Engineer: The target is a recombinase, possibly a single domain of it: MGRSIPVKIGQKEFASKQKARGYYMDQRPDVKAVGIISEGDYFEELKELFTLYCDSCPGWELNGHLIKHFTVQNEPRFTNGRWVSHPCYKVQLSNGELRPFSVEKAIDAIVKAAAADQQK

The starting binder is this nanobody: QVQLQESGGGLVQAGGSLRLSCAASGSTSSIFLMDWDRQAPGKQRELVATIARGGITNYADSVKGRFTISRDNAKNTVYLQMNSLKPEDTAVYYCNARAKHYGGETEHYWGQGTQVTVSS

Co-folded model of the target and the binder:
């Protein structure tokens, strides 16, 4: 069990990475239920998270493509010897790509990039 | 059991505004999604706007930027603010609640509808 260290994701500040993950992950059922989100406060929050992720993670560059909307869809995962359905955030880009992404990996990449910048 | 009562419909000139209300009563804690649908004479009912319990929204393309769905959880009431109305928006507007009980199937509850008429 590590110490709880505050993290900042764009304009939002969280008491820990765990709190940040919970904030986004707990909203998956609502996003899935409404279908897609393409406007409003939570859309802008996801857009900020994903944009920061893309800026922080080599190989995830947006390359000038625009974020059109977000959705949550089930993805099959092979876990502990069986297939389970896992709700996953996906982003629709202007180039037609529907890209799944991990909130946990996004937060980790953003935090890591911010720490590296401060060291220099 | 969920009961829904719509109000706020009426006659308005093109370019005008109306605000619809949908008051829910009964077993409202089981509701996870509230919709506004509309049906013009001789046409199929279509989804207009959706709001989840947590406030996330989705809209039909034909109303984006003009209509806003919102909720007041203390009053168990959902609103549809309709701006820049067009004759094509003329329809009976229905409130729909989607509810789930004990891991069961989704149930739909409908109001009786409120007429919106937009004149040229």
């Amino acid at each position: 069990m590590g110490r709880s260290i505050p993290v900042k994701i764009g304009q939002k500040e969280f008491a820990s990475k765990q709190k940040a993950r919970g904030y986004y992950m707990d909203q998956r059922p609502d996003v899935k239920a409404v279908g897609i989100i393409s406007e409003g406060d939570y859309f802008e929050e996801l857009k900020e998270l994903f944009t920061l992720y893309c800026d922080s993670c080599p190989g995830w560059e947006l390359n000038g493509h625009l974020i059109k909307h977000f959705t949550v869809q089930n993805e099959p995962r092979f876990t502990n010897g069986r297939w389970v359905s896992h709700p996953c955030y996906k982003v629709q880009l202007s180039n037609g790509e529907l890209r799944p992404f991990s909130v946990e990996k996004a937060i980790d990449a953003i935090v890591k990039a911010a720490a590296a910048d401060q060291q220099k | 059991q969920v009961q829904l009562q719509e109000s706020g419909g009426g006659l308005v000139q093109a370019g005008g505004s109306l605000r619809l209300s949908c008051a829910a009563s009964g077993s409202t804690s089981s509701i996870f999604l509230m919709d506004w649908d509309r049906q013009a004479p001789g046409k199929q009912r279509e989804l207009v706007a959706t709001i989840a319990r947590g406030g996330i929204t989705n809209y039909a393309d034909s109303v984006k930027g003009r209509f806003t769905i919102s909720r007041d959880n203390a009053k168990n009431t959902v609103y549809l603010q309709m701006n820049s109305l067009k004759p094509e928006d003329t329809a009976v507007y229905y409130c729909n609640a989607r509810a789930k009980h004990y891991g069961g199937e989704t149930e739909h509850y409908w109001g009786q509808g409120t007429q919106v008429t937009v004149s040229s």

Which part of the target matters here?

Analyst: The site consists of the target's helical residues Gln27, Asp30, Val31, Ala33, Val34 and Tyr42, and the loop residues Ile36, Ile37, Ser38 and Glu39. Numbering runs sequentially along each chain and follows no antibody scheme. All the structures and binding outcomes we discuss are computed, not measured. Each mutant is compared with the parent sequence, meaning the best design so far. That begins as the starting nanobody, which has no reliable predicted placement on the target.

Engineer: Y59D, in the binder's CDR2: good idea or bad idea for binding?

Analyst: Bad idea; predicted binding drops. An aromatic ring gives way to a short, negatively charged side chain, which might be unwelcome near an acidic part of the site. That is only a guess, since neither version settles into a dependable pose.

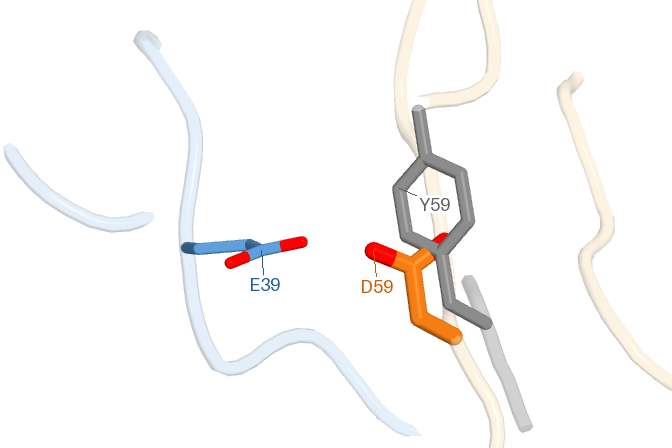
Y59D near target Glu39, with the old side chain in gray, the new one in orange and target residues in blue. Dashes in these pictures mark polar contacts in a single prediction; the description keeps to bonds found in a majority of the models.

Engineer: Is G54A/N58A a favourable change?

Analyst: No, it is predicted to be unfavourable. Both mutations are in CDR2, where one restricts a flexible glycine and the other removes an amide that can form hydrogen bonds. The placement remains uncertain, and the loss cannot be assigned to either one.

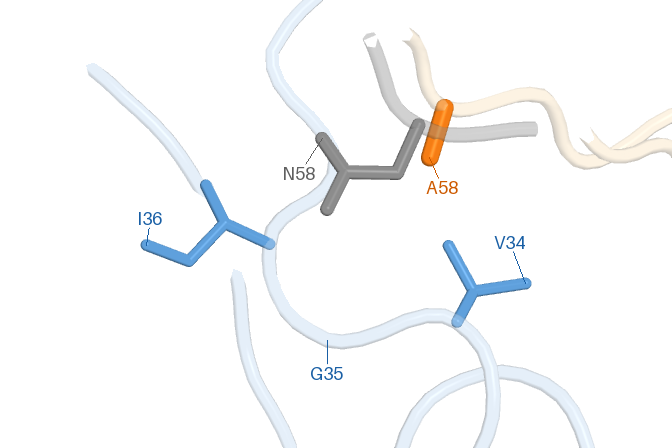
The N58A mutation with target Val34, Gly35 and Ile36.

Engineer: Where does N58Q land relative to the parent sequence?

Analyst: Below it, in the predictions. Glutamine keeps the amide and holds it one carbon farther out. Neither version docks convincingly in this background, so there are no contacts to explain the drop.

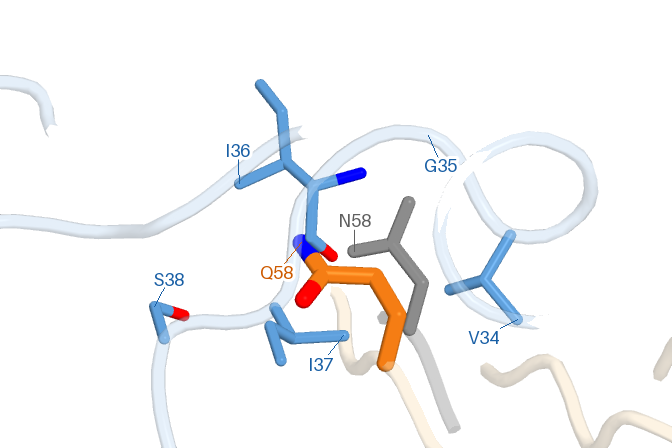
N58Q beside the target stretch from Val34 to Ser38.

Engineer: Is I56N/T57V a good idea?

Analyst: A bad one, with weaker binding expected. The pair makes CDR2 position 56 polar and its neighbour at 57 hydrophobic. With no trustworthy pose before or after, I cannot say which matters more.

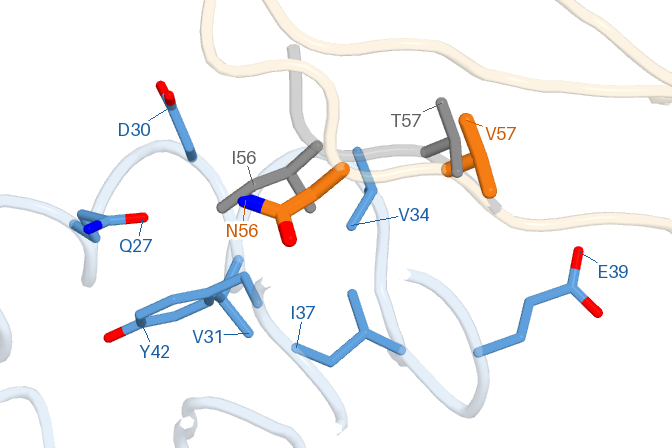
I56N/T57V with nearby target residues, including Val31, Val34, Ile37 and Tyr42.

Engineer: Would N58D favour binding?

Analyst: No, it comes out unfavourable in the predictions. Aspartate has nearly the shape of asparagine, but it is charged and its side chain cannot donate a hydrogen bond. The binder still has no clear position, so the cause is open.

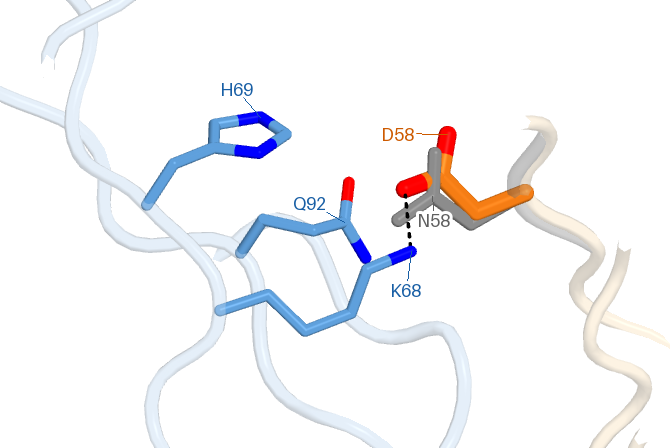
N58D with target Lys68, His69 and Gln92, the old binder overlaid on the new pose.

Engineer: How does I56W compare with the parent sequence?

Analyst: Its predicted binding falls below the parent's. Tryptophan offers more hydrophobic surface than isoleucine but needs much more room. Neither pose is firm enough to show whether crowding is the trouble. The starting nanobody remains the parent sequence.

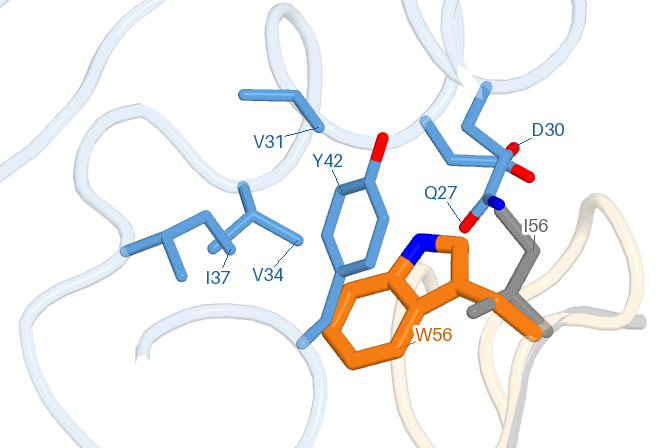
I56W with target residues including Asp30, Val34 and Tyr42, the old binder overlaid on the new pose.

Engineer: Y59R: good idea or bad?

Analyst: Good idea; predicted affinity rises sharply. With Tyr59 the binder has no settled pose, whereas with Arg59 it docks and forms a salt bridge to target Glu39. I infer that the long, positive side chain anchors CDR2 to that carboxylate, which also fits the poor result with negative aspartate here. This mutant becomes the parent sequence.

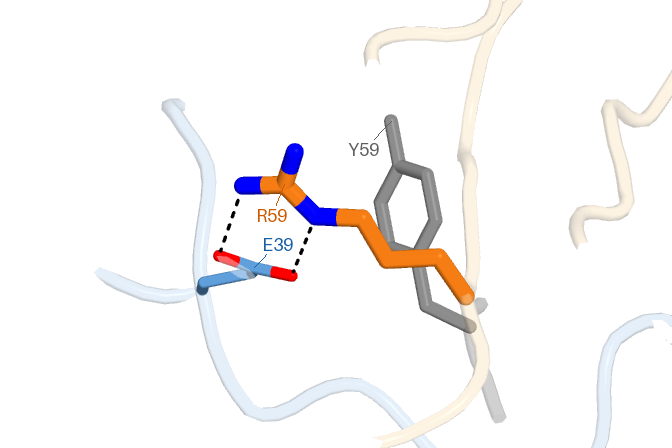
Y59R and target Glu39.

Engineer: Is I56T favourable on that parent?

Analyst: No, modelled binding weakens. The binder's Ile56 rests against target Asp30, Val34 and Tyr42, while Thr56 keeps only Val34. Binder Leu33 picks up a contact with Val34, apparently too little to compensate. Threonine is branched like isoleucine but smaller and more polar, so it probably covers this partly hydrophobic surface less well. Ile56 stays.

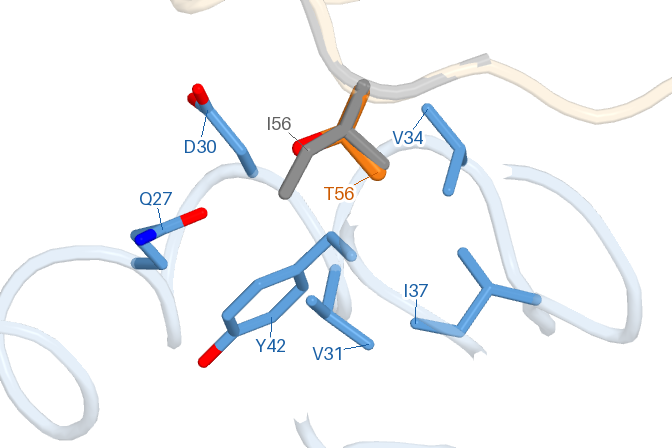
I56T among target residues including Asp30, Val34 and Tyr42.

Engineer: Where does L33Y/A52S land?

Analyst: Far below the parent sequence in predicted binding. In the parent, Leu33 of CDR1 touches target Ala33, and Ala52 of CDR2 lies against target Asp30. The mutant loses its reliable pose altogether. Both replacements are larger and add a hydroxyl, which may be hard to fit so close to the helix, but either could be responsible.

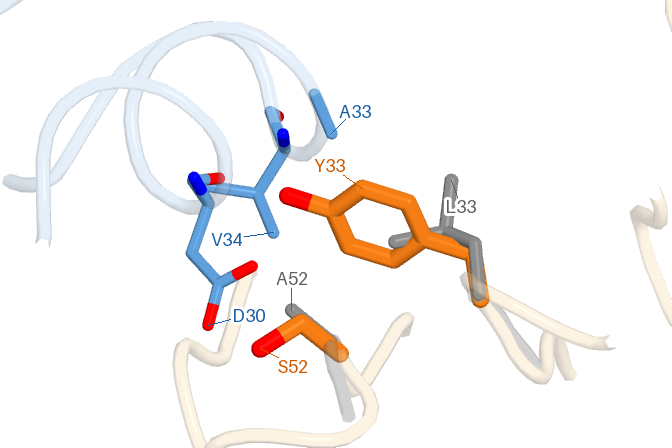
L33Y/A52S with target Asp30, Ala33 and Val34, the mutant overlaid on the earlier design's pose.

Engineer: Good idea or bad idea to make G54S/T57S?

Analyst: Good idea, as computed affinity goes up. Binder Gly54 hydrogen-bonds to target Asp30 through its backbone, and Ser54 now makes a hydrogen bond to the same residue. A small hydroxyl is a natural partner for a carboxylate. Ser57, like the threonine before it, only grazes target Val34, Ile36 and Ile37. Between them, binder Ile56 gains contacts with target Gln27 and Val31.

The loop may be seating better against the helix, though neither mutation can take the credit alone. Both are carried into the parent sequence.

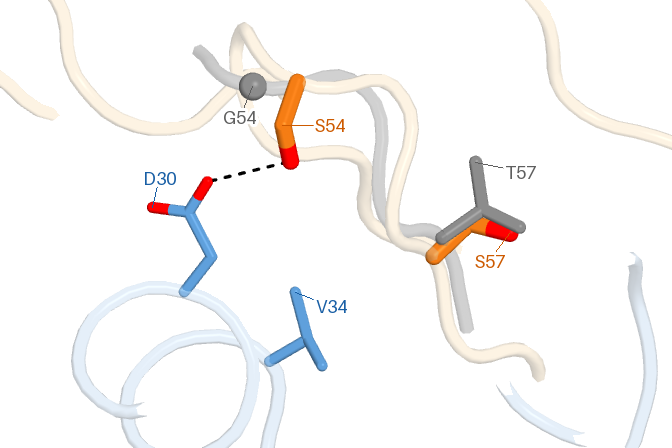
G54S/T57S with target Asp30 and Val34.

Engineer: In this background, is N58Q a favourable change?

Analyst: Yes, it is predicted to be favourable. The binder's Asn58 lies against target Val34 and Ile36 and hydrogen-bonds to their backbone. Gln58 reaches farther along the target loop, touching Ile36, Ile37 and Glu39 and hydrogen-bonding to both the backbone and the side chain of Ser38. Binder Arg59 also adds a backbone hydrogen bond to Glu39. In exchange, binder Ile56 loses Asp30, Val31 and Val34, keeping Gln27 and Tyr42.

The same mutation lowers predicted binding in the starting nanobody. My inference is that the extra reach pays only once the neighbouring residues hold CDR2 in place. Gln58 joins the parent sequence.

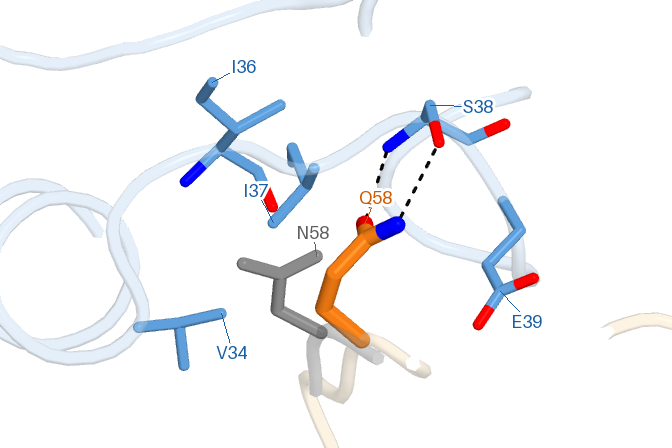
N58Q along target Val34, Ile36, Ile37, Ser38 and Glu39.

Engineer: Where does Y102E, in CDR3, stand against the parent sequence?

Analyst: On par, by prediction. Neither Tyr102 nor Glu102 makes a lasting contact with the target, which probably explains why exchanging a ring for a charge matters so little. The parent keeps its tyrosine.

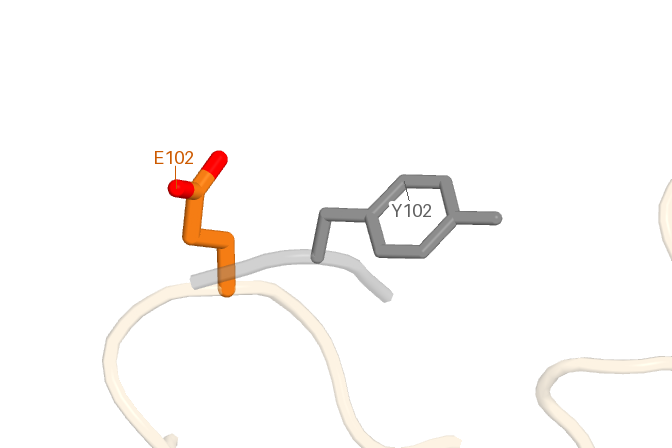
Y102E, with the old binder overlaid on the new pose and no target residue near enough to draw.

Engineer: And H108N, good idea or bad?

Analyst: Neither, really. Predicted binding holds steady. This is also a CDR3 position, and neither histidine nor the smaller asparagine engages the target consistently. The mutation is not carried forward.

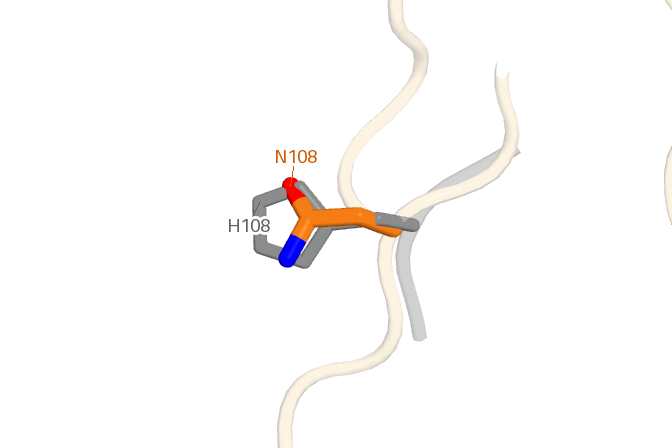
H108N, with no target residue within drawing distance.

Engineer: Could you say whether I56G favours binding?

Analyst: It is strongly unfavourable in the predictions. The binder's Ile56 nestles against target Gln27 and Tyr42, and with glycine there the whole placement becomes uncertain. Glycine removes the side chain and loosens the backbone, so the loss could reflect an empty space at the interface, a floppier CDR2, or both.

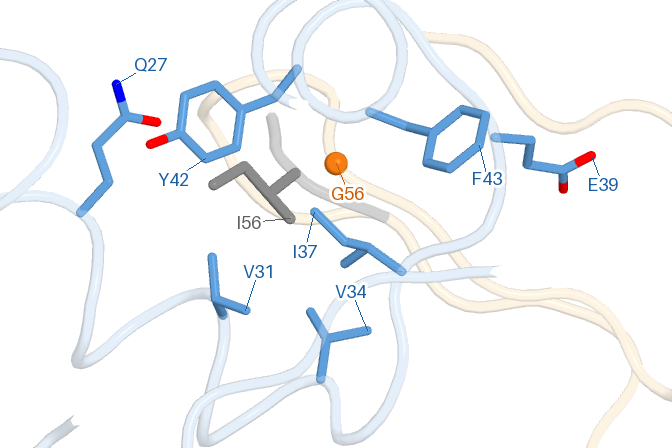
I56G with surrounding target residues, including Gln27, Ile37, Tyr42 and Phe43.

Engineer: Where does H101D/Y102E land?

Analyst: About level with the parent sequence in modelled binding. It puts two negative charges side by side in CDR3, but neither position has a persistent target contact before or after. Charge seems to matter little at this distance from the site. The parent is unchanged.

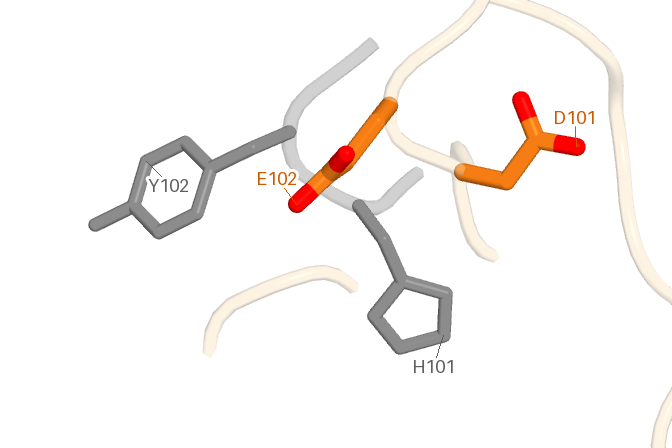
H101D/Y102E, with the old binder overlaid on the new pose and no target residue close enough to show.

Engineer: L33I/I56V: good idea or bad idea?

Analyst: Bad idea; predicted binding drops steeply. Binder Ile33 touches target Ala33 and Val34, just as Leu33 does. Val56 keeps target Tyr42 but trades Gln27 for Ile37, and binder Arg98 gains a hydrogen bond to the backbone of target Ala33.

Those contacts do not explain so large a loss. The shorter side chain at 56 or the shifted branch at 33 may spoil the fit, but this mutant cannot separate them. Even swaps within the aliphatic family can be costly, and neither is kept.

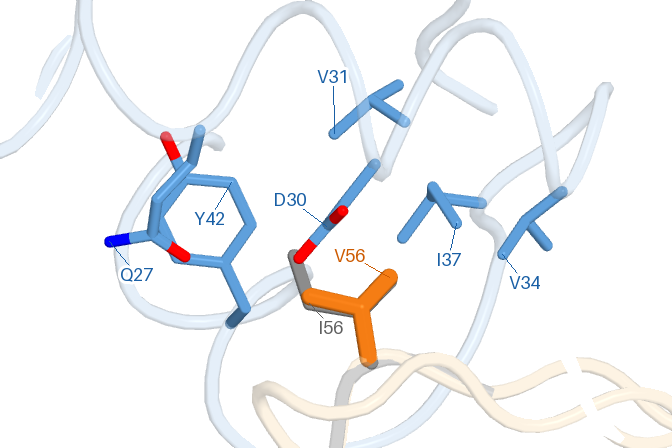
The I56V mutation with target residues including Gln27, Ile37 and Tyr42.

Engineer: Is S57D a favourable change?

Analyst: No, it is expected to weaken binding greatly. The binder's Ser57 only brushes target Val34, Ile37 and Glu39, and Asp57 brushes just the first two. The clearer damage is next door, where binder Gln58 loses its contact with Ile37 and its hydrogen bonding to Ser38.

A carboxylate is probably a poor fit beside hydrophobic side chains and the negative Glu39, and may push this part of CDR2 out of position. A residue can matter a great deal while making little contact itself. Ser57 stays.

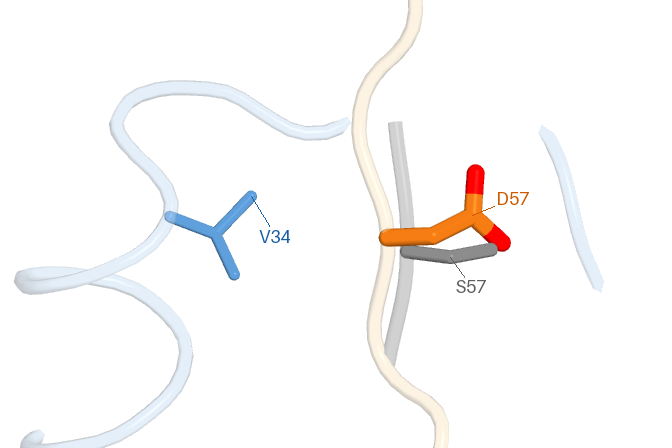
S57D next to target Val34.

Engineer: Where does I56W fall relative to the present parent sequence?

Analyst: Far below it in the predictions. The contacts of Ile56 with target Gln27 and Tyr42 give way to a binder with no dependable pose. Tryptophan fares poorly in both backgrounds, and so do the smaller replacements wherever they appear. That suggests a space suited to the particular size and shape of isoleucine.

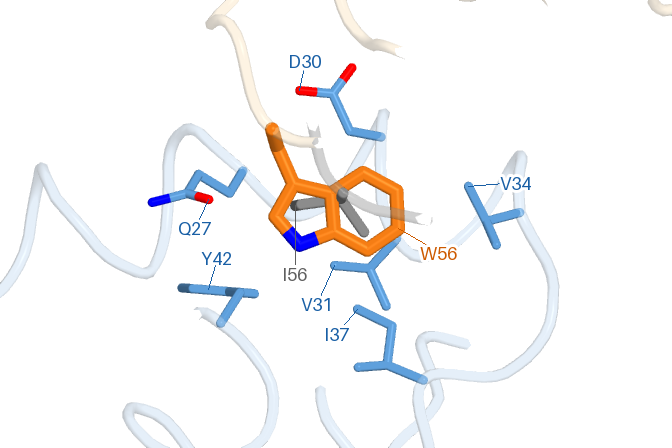
I56W among target residues including Gln27, Val31, Val34 and Tyr42.

Engineer: Which design comes out best overall?

Analyst: The one carrying G54S/T57S/N58Q/Y59R, all in CDR2: QVQLQESGGGLVQAGGSLRLSCAASGSTSSIFLMDWDRQAPGKQRELVATIARSGISQRADSVKGRFTISRDNAKNTVYLQMNSLKPEDTAVYYCNARAKHYGGETEHYWGQGTQVTVSS

Its predicted binding is far better than that of the starting nanobody, although the modelled interface is only moderately certain and real binding is unknown.

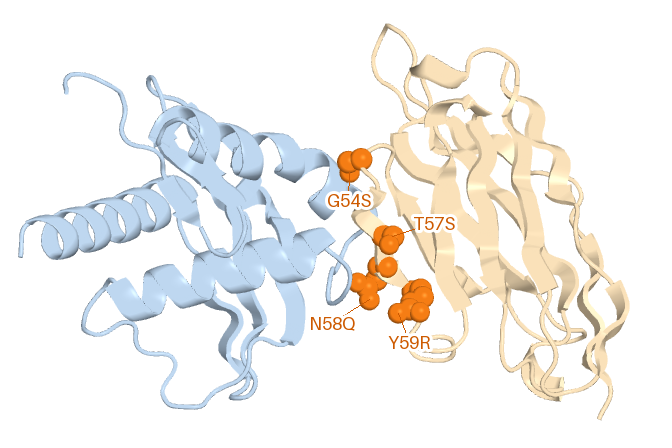
The final complex, with the target in pale blue, the binder in pale orange and the side chains that differ from the start as orange spheres.

Engineer: So what does this target want from a binder?

Analyst: The predictions favour an interface carried mainly by CDR2. Against the target's loop, they favour positive arginine at binder position 59 to pair with Glu39. Once CDR2 is seated, glutamine at 58 is preferred for reaching Ser38, which framework Lys64 also hydrogen-bonds to.

On the helical side, they favour isoleucine at 56 against Gln27 and Tyr42, and small serines at 54 and 57, supported only as a pair, with Ser54 bonding to Asp30. Binder Phe32, Leu33, Thr50 and Ala52 complete the contact with target Asp30, Ala33 and Val34.

They argue against aspartate at binder positions 57 to 59, against shrinking or enlarging Ile56, and against the paired mutations that alter Leu33. The CDR3 mutations at 101, 102 and 108 have no steady target contact and leave predicted binding about where it is.